The target is the HicB-like antitoxin of toxin-antitoxin system domain-containing protein from Lactobacillales.

Target sequence: MVLYYAIFNPEGPQFNVSFPDLPELFTSGKNMTDALHMAKDALEGYLLWLEDENEPFPPTSEYDEISLSKGDLLIPIEANLEVARLKENTKMIKKTLTIPNYVNALAEKEGINFSQTLTEVLKEKLQIR

Starting binder: MKRLDREKFTPEEKEVAKRVANRVLRESLENGGDLQHWIAYGAEVDGDDLTLFFMAKDDKGWHPTHITISEEEILAQ

Computed backbone of the complex, before any changes:
């Protein structure tokens, strides 16, 4: 886990996102929840790029070393590079499973998507989005 | 994806790059576009024009792009 502060600059309902310690990196979000997601994704992508180039990570500033303009928010963003590297592989994997017959019959009646449901529950249990 | 050459950016060029990046990202959001992130990695001056080089991220990955801005457009910001 690696942490860098982002500056969220509100502009209407949207946020412009920049990183004081990574001044080349920019993103945005349509609201606060989206901006948090985008900041994490941008940071992870940038750091993976530095790893691929064998570049050191810039040092992280402390929160009190960062100047904020009026109205801006200072938001700590954590990068999980191990998970981010795994996510680069978008290949779908087949799993052969068994489930109780009555569960299968009811799920098919309801039109439940087995793969999507399994994926959603696994992501929840792993605490990933 | 190329390493950024920070020594080729002037302070003014970095500020223009930030304003351009914010504008392009905002316009993409407003128009339902798929642009997600930008990394500024270079600038080039040719007469009155400034060309900014970016790595842009969308659903298909990272790819290089550029934007050329005239001196008139820079001053109008």
């Amino acid at each position: 886990m690696v942490l860098y502060y982002a500056i969220f600059n509100p502009e209407g309902p949207q946020f412009n996102v920049s990183f004081p310690d990574l001044p080349e990196l920019f993103t945005s979000g349509k609201n606060m929840t989206d901006a948090l997601h985008m900041a994490k994704d941008a940071l992870e992508g940038y750091l993976l790029w530095l790893e691929d180039e064998n570049e050191p990570f810039p040092p992280t500033s402390e929160y009190d070393e960062i100047s904020l303009s009026k109205g801006d928010l200072l938001i700590p963003i954590e990068a999980n590079l191990e998970v981010a590297r795994l996510k680069e592989n978008t290949k779908m994997i087949k799993k052969t499973l068994t489930i109780p017959n009555y569960v299968n019959a009811l799920a098919e009646k309801e039109g439940i998507n087995f793969s999507q449901t399994l994926t959603e529950v696994l992501k929840e249990k792993l605490q990933i989005r | 994806m190329k390493r950024l050459d920070r020594e080729k950016f002037t302070p003014e060029e970095k500020e223009v790059a930030k304003r351009v990046a914010n504008r392009v990202l905002r316009e993409s959001l407003e128009n339902g576009g798929d642009l997600q992130h930008w990394i500024a990695y270079g600038a080039e001056v040719d007469g009155d024009d400034l060309t900014l080089f970016f790595m842009a991220k969308d659903d298909k990955g990272w790819h290089p792009t550029h934007i050329t801005i005239s001196e008139e457009e820079i001053l109008a910001q």

All structures and binding effects described here are computed predictions, and none has been measured.

## Mutant 1: R6Y

Problem: Arg6, in the binder's first helix, lies against target Glu24 and forms a salt bridge with it. What happens with tyrosine there?

Solution: Predicted affinity rises sharply, and this mutant becomes the running best. Tyr6 rests on both Pro23 and Glu24 of a target loop, while binder Met1 leaves target Trp49. Covering the proline with a ring may be worth more than an exposed charge pair.

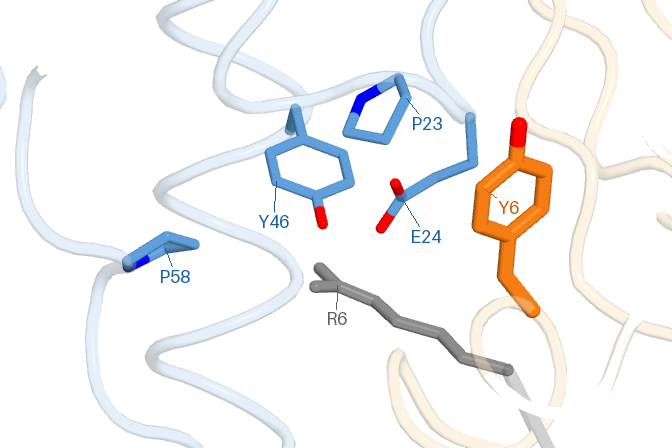
R6Y, with the old side chain gray, the new one orange, and target Pro23, Glu24, Tyr46 and Pro58 blue. Throughout, dashed lines are the polar contacts of just the one model drawn; the discussion ignores those that don't recur across predictions.

## Mutant 2: K18R and L29D

Problem: In the binder's second helix, Lys18 touches target Phe26, and Leu29 covers target Gln14, Gly29 and Lys30. How do arginine and aspartate compare?

Solution: The pair is expected to reduce affinity and is dropped. Arg18 still meets Phe26. Asp29 hydrogen-bonds to target Ser28 but gives up Gln14 and Gly29, and the bond may not repay the lost nonpolar packing.

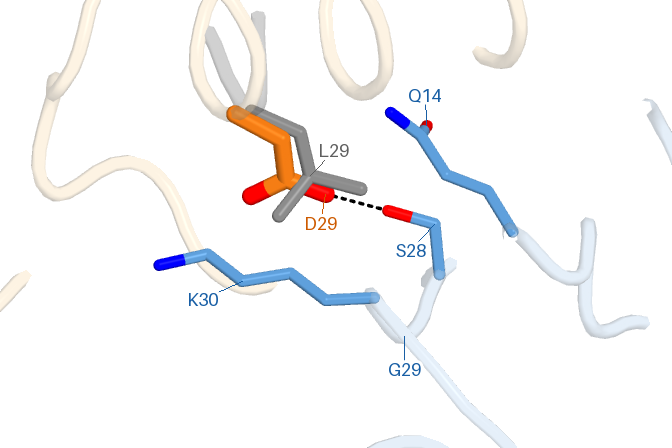
L29D beside target Gln14, Ser28, Gly29 and Lys30.

## Mutant 3: Y6R and L29I

Problem: Binder Tyr6, on target Pro23 and Glu24, returns to arginine, while Leu29, on target Gln14, Gly29 and Lys30, becomes isoleucine. What is the net effect?

Solution: The modelled interface deteriorates, so the running best stands. Arg6 trades Pro23 for the Glu24 salt bridge, and Ile29 adds target Ser28. Binder Met1 and Arg3 pick up target Trp49 and Glu55, respectively. Given the first mutant, losing tyrosine is the likely cost.

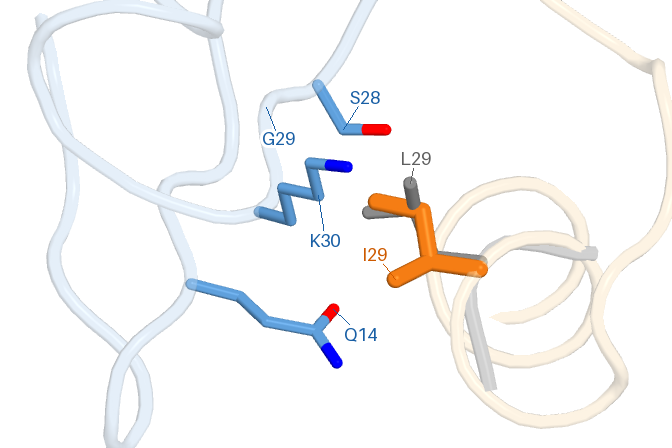
L29I with target Gln14, Ser28, Gly29 and Lys30.

## Mutant 4: H37Y

Problem: His37, in the binder's first strand, nestles among target Thr27, Met38, Asp41 and Ala42, hydrogen-bonding to Thr27, Asp41 and the Ala42 backbone. How does tyrosine fare here?

Solution: Predicted affinity falls steeply, and the swap is discarded. Tyr37 touches target Leu25, Thr27 and Ala42 but makes none of those hydrogen bonds. Elsewhere, binder Tyr6 bonds to the target Pro23 backbone, and binder Leu29 loses target Lys30. The larger ring probably cannot match histidine's polar geometry.

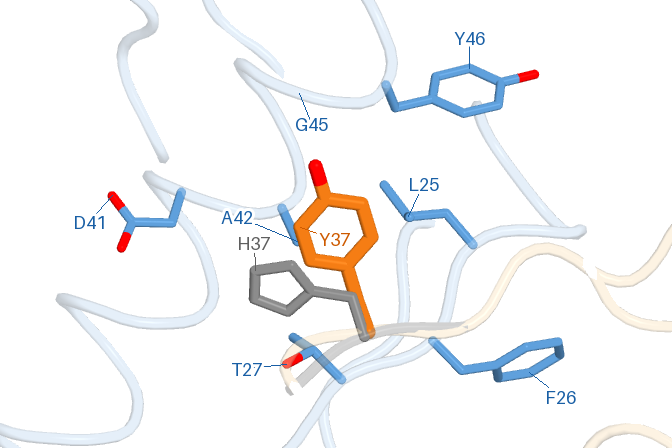
H37Y among target residues including Leu25, Thr27, Asp41 and Ala42.

## Mutant 5: H37T

Problem: What if binder His37, with its bonds to target Thr27, Asp41 and Ala42, becomes the small, polar threonine?

Solution: This swap is expected to hurt, and histidine stays. Thr37 touches only Ala42, apparently being too short to link the target's strand and helix.

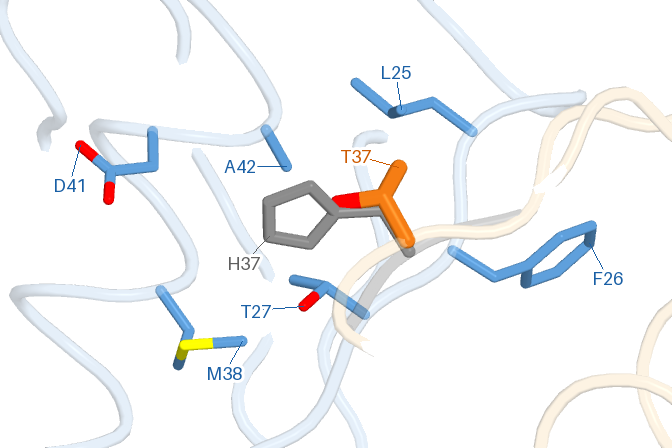
H37T near target Thr27, Met38, Asp41 and Ala42.

## Mutant 6: L25M and V45T

Problem: Binder Leu25, in the second helix, sits on target Phe26 and Thr27, while binder Val45, in the first strand, has no lasting target contact. What do methionine and threonine bring?

Solution: Together they lower predicted affinity, and neither is kept. Met25 extends to target Ser28, and Thr45 stays off the interface. Methionine's flexibility or a less stable binder strand could be responsible, but the contacts do not settle it.

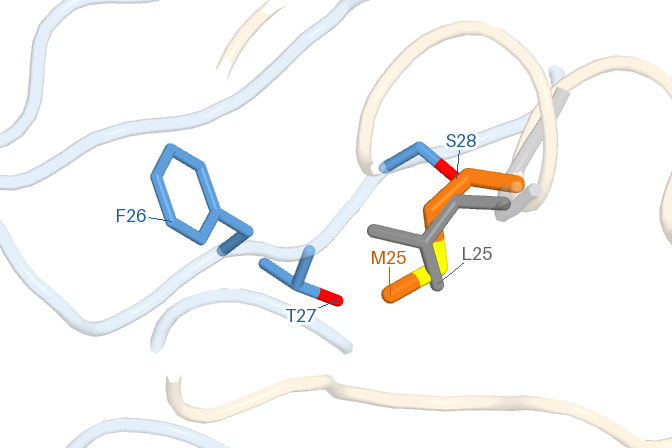
L25M against target Phe26, Thr27 and Ser28.

## Mutant 7: Y6K and H37T

Problem: Lysine replaces binder Tyr6, which covers target Pro23 and Glu24, and threonine replaces His37, which links target Thr27 and Asp41. How does the combination do?

Solution: The modelled interface deteriorates badly, leaving the running best in place. Lys6 finds no steady partner, and Thr37 bonds to Thr27 and touches target Ala42 but misses Asp41. Binder Lys57 pairs with Asp41, while contacts with target Gly29 and Gly45 disappear. Since H37T alone costs less, removing the tyrosine probably adds to the damage.

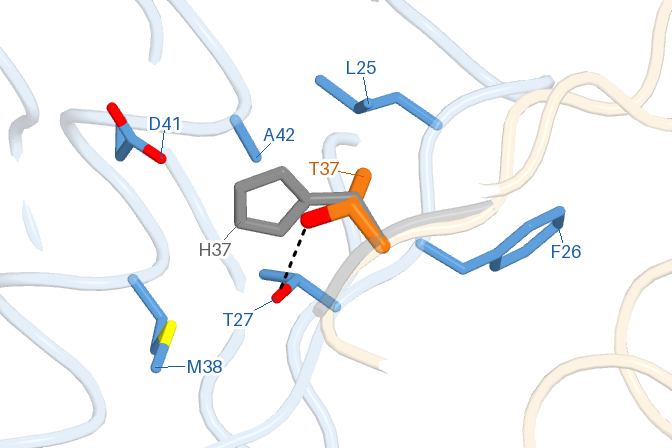
H37T with target residues including Thr27, Asp41 and Ala42.

## Mutant 8: Y6F and K57N

Problem: Binder Tyr6, on target Pro23 and Glu24, becomes phenylalanine. Lys57, which grazes target Asp41 from the binder's second strand, becomes asparagine. What follows?

Solution: A large fall in affinity is predicted, and both swaps are dropped. Phe6 and Asn57 keep the same partners, so the contacts offer no explanation. The tyrosine hydroxyl, the positive charge near Asp41, or both may matter.

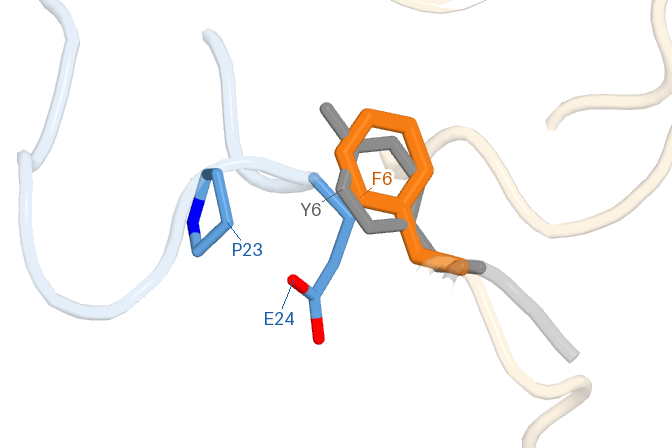
Y6F beside target Pro23 and Glu24.

## Mutant 9: R26E and W38S

Problem: Arg26, in the binder's second helix, forms a salt bridge with target Glu11. Trp38, in its first strand, pairs backbone to backbone with target Phe26. What comes of glutamate and serine?

Solution: They are expected to reduce affinity greatly and are not retained. The mutant cannot be placed reliably on the target, so its contacts are unknown. Glu26 might repel Glu11, and serine might weaken the pairing strand.

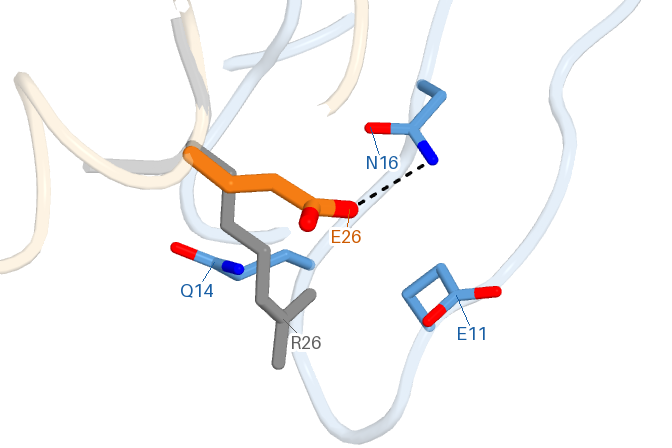
R26E near target Glu11, Gln14 and Asn16.

## Mutant 10: L4E and L29I

Problem: Leu4, in the binder's first helix, has no steady target partner in the running best, and binder Leu29 covers target Gln14, Gly29 and Lys30. How do glutamate and isoleucine change things?

Solution: The modelled interface improves, and both swaps join R6Y in the running best. Glu4 stays off the target, and Ile29 adds target Ser28. Binder Met1 reaches target Trp49, and binder Arg3 meets target Tyr46 and Leu50, although binder Ile39 and Trp62 release target Trp49 and Gly45, respectively. The gain may reflect isoleucine's fit, a resettled first helix, or both.

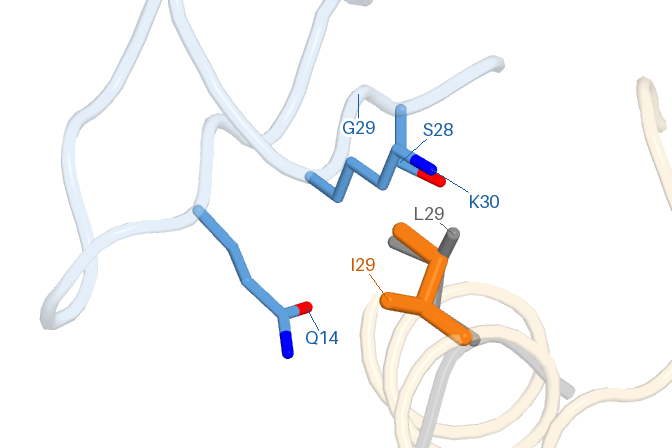
L29I against target Gln14, Ser28, Gly29 and Lys30.

## Mutant 11: Q36T and H37N

Problem: Binder Gln36 makes a backbone hydrogen bond to target Thr27 and touches target Met38. Its neighbour His37 bonds to target Thr27, Asp41 and Ala42. What happens with threonine and asparagine?

Solution: Predicted affinity plunges, and the running best is unchanged. No trustworthy bound arrangement emerges. The earlier His37 swaps make that position a suspect, though Q36T may contribute.

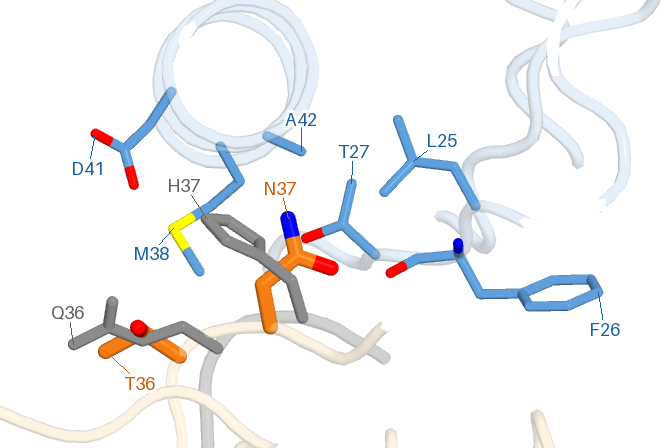
H37N and Q36T, laid onto the earlier design's pose, near target Thr27, Met38, Asp41 and Ala42.

## Mutant 12: Y6R and W38M

Problem: Arginine replaces binder Tyr6 on target Pro23 and Glu24, and methionine replaces Trp38, whose backbone pairs with target Phe26. Where does this leave the design?

Solution: Predicted affinity is about level, so the running best stays. Arg6 pairs with Glu24 and touches target Trp49 but leaves Pro23, and binder Met38 keeps the backbone bond. Binder Arg3 loses target Asp21, Tyr46 and Leu50. Methionine may be offsetting a cost from arginine.

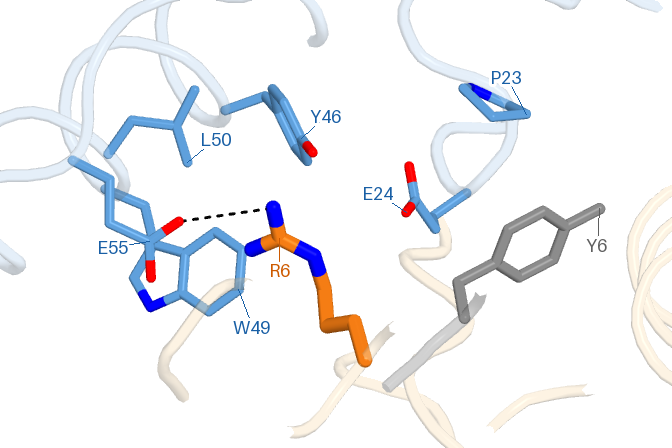
Y6R among target residues including Pro23, Glu24 and Trp49.

## Mutant 13: L25I

Problem: Binder Leu25 lies on target Phe26 and Thr27. What does its isomer isoleucine do?

Solution: The swap is expected to hurt and is set aside. Ile25 keeps both partners and adds target Ser28, as methionine does. Leucine's shape may simply fit better, and it is generally more at home in a helix than isoleucine.

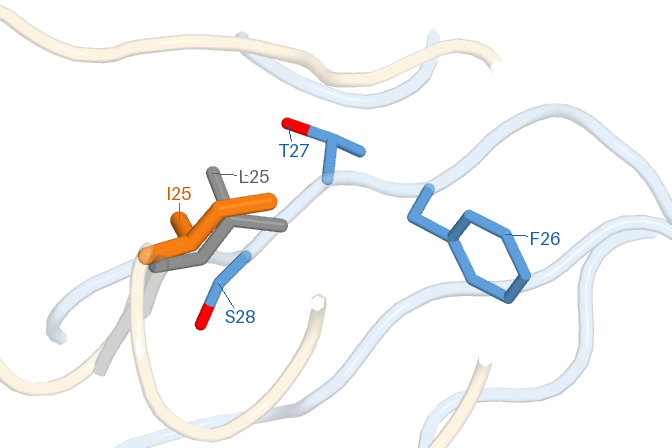
L25I beside target Phe26, Thr27 and Ser28.

## Mutant 14: F9M and W38M

Problem: Phe9, in a binder loop, makes no lasting target contact, and binder Trp38 meets target Phe26 through its backbone. What if both become methionine?

Solution: The pair is expected to enhance affinity and enters the running best. Met9 remains off the target, binder Met38 preserves the backbone bond, and binder Arg3 loses target Tyr46. These contacts do not explain the gain, which may arise from packing within the binder.

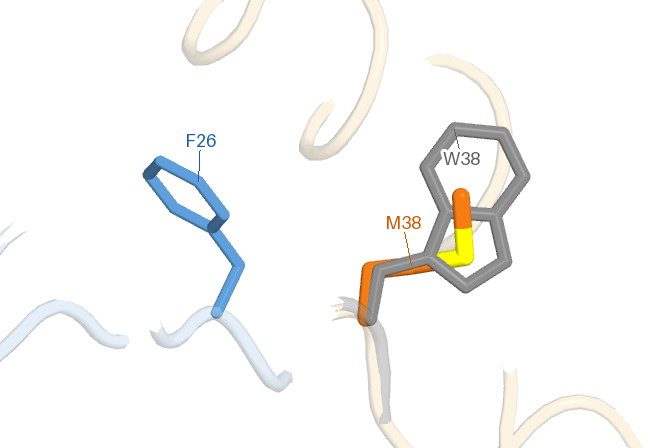
W38M next to target Phe26.

## Mutant 15: M1L and Q36L

Problem: Met1, at the binder's tip, rests on target Trp49, and binder Gln36 engages target Thr27 and Met38. How does leucine do at both?

Solution: The modelled interface holds roughly steady, and neither swap is adopted. Both leucines keep the old contacts, though binder Ile39 loses target Leu25. Nonpolar packing and a backbone bond plausibly do not require the original side chains.

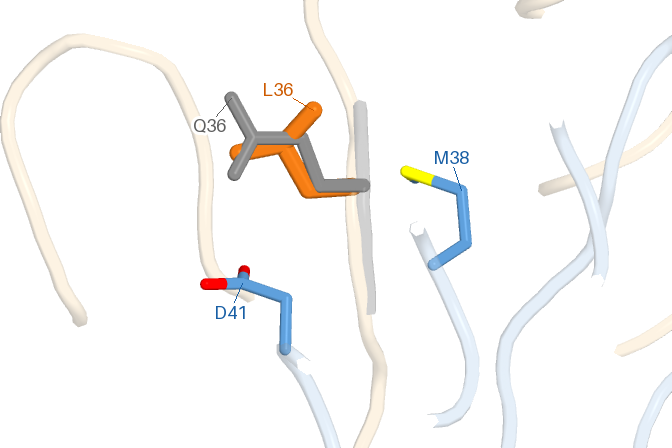
Q36L near target Met38 and Asp41.

## Mutant 16: Y6R

Problem: Binder Tyr6 still covers target Pro23 and Glu24. What does arginine alone do in the present running best?

Solution: Predicted affinity falls, so tyrosine remains. Arg6 forms salt bridges with target Glu24 and Glu55 and touches target Trp49, as binder Ile39 now does. Binder Met1 and Arg3 gain backbone hydrogen bonds to target Glu53 and Glu55, but Arg3 leaves target Asp21 and Leu50. The added polar contacts apparently cannot replace tyrosine's fit on the loop.

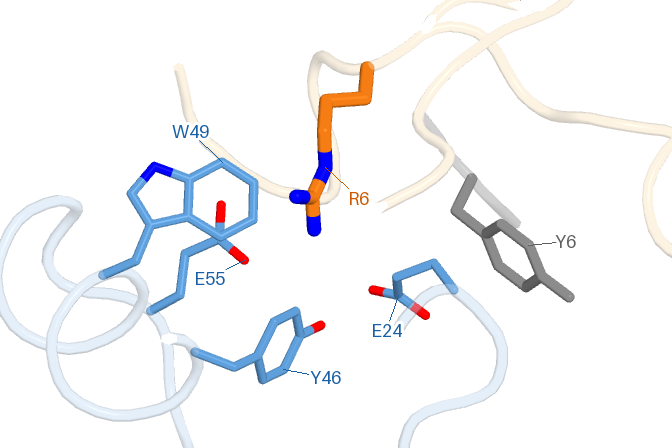
Y6R, with the old binder laid onto the new pose, near target Glu24, Tyr46, Trp49 and Glu55.

## The overall best

Mutant 14, carrying L4E, R6Y, F9M, L29I and W38M, ranks highest, with predicted affinity far above that of the start.

Final binder: MKREDYEKMTPEEKEVAKRVANRVLRESIENGGDLQHMIAYGAEVDGDDLTLFFMAKDDKGWHPTHITISEEEILAQ

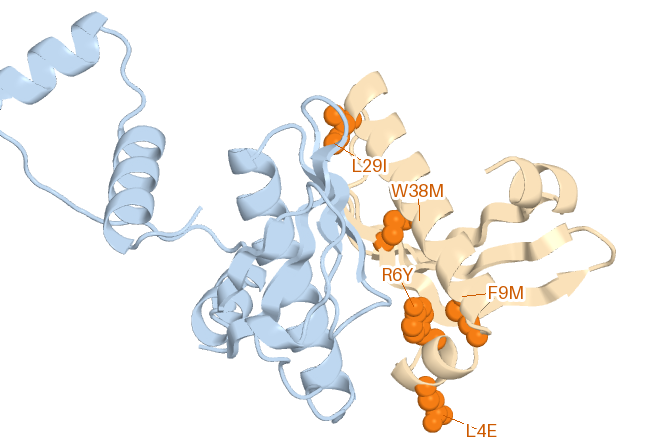
The final complex, with the target pale blue, the binder pale orange, and side chains that differ from the start as orange spheres.

## What this target wants

The predictions favor a binder strand whose backbone pairs with target Phe26 and Glu24 through positions 38 and 40, with nonpolar Ile39 between them. On that strand, His37 links target Thr27 and Asp41, and neither tyrosine nor threonine substitutes well. Methionine suits binder position 38, though its benefit is never isolated, and positions 1 and 36 appear to tolerate leucine.

At binder position 6, the models prefer tyrosine over target Pro23 and Glu24. Arginine does worse, as do the double mutants containing lysine or phenylalanine. Along the binder's second helix, they favor Leu25 on target Phe26 and Thr27, and a branched nonpolar residue such as Ile29 against target Gln14 and Ser28 through Lys30.

Keeping binder Arg26 and Lys57 positive, opposite target Glu11 and Asp41, looks prudent, as does avoiding aspartate at 29 and serine at 38, although this evidence comes only from paired swaps. Extra contacts alone are a poor reason to change a side chain, since at binder positions 6 and 25 they can accompany lower predicted affinity.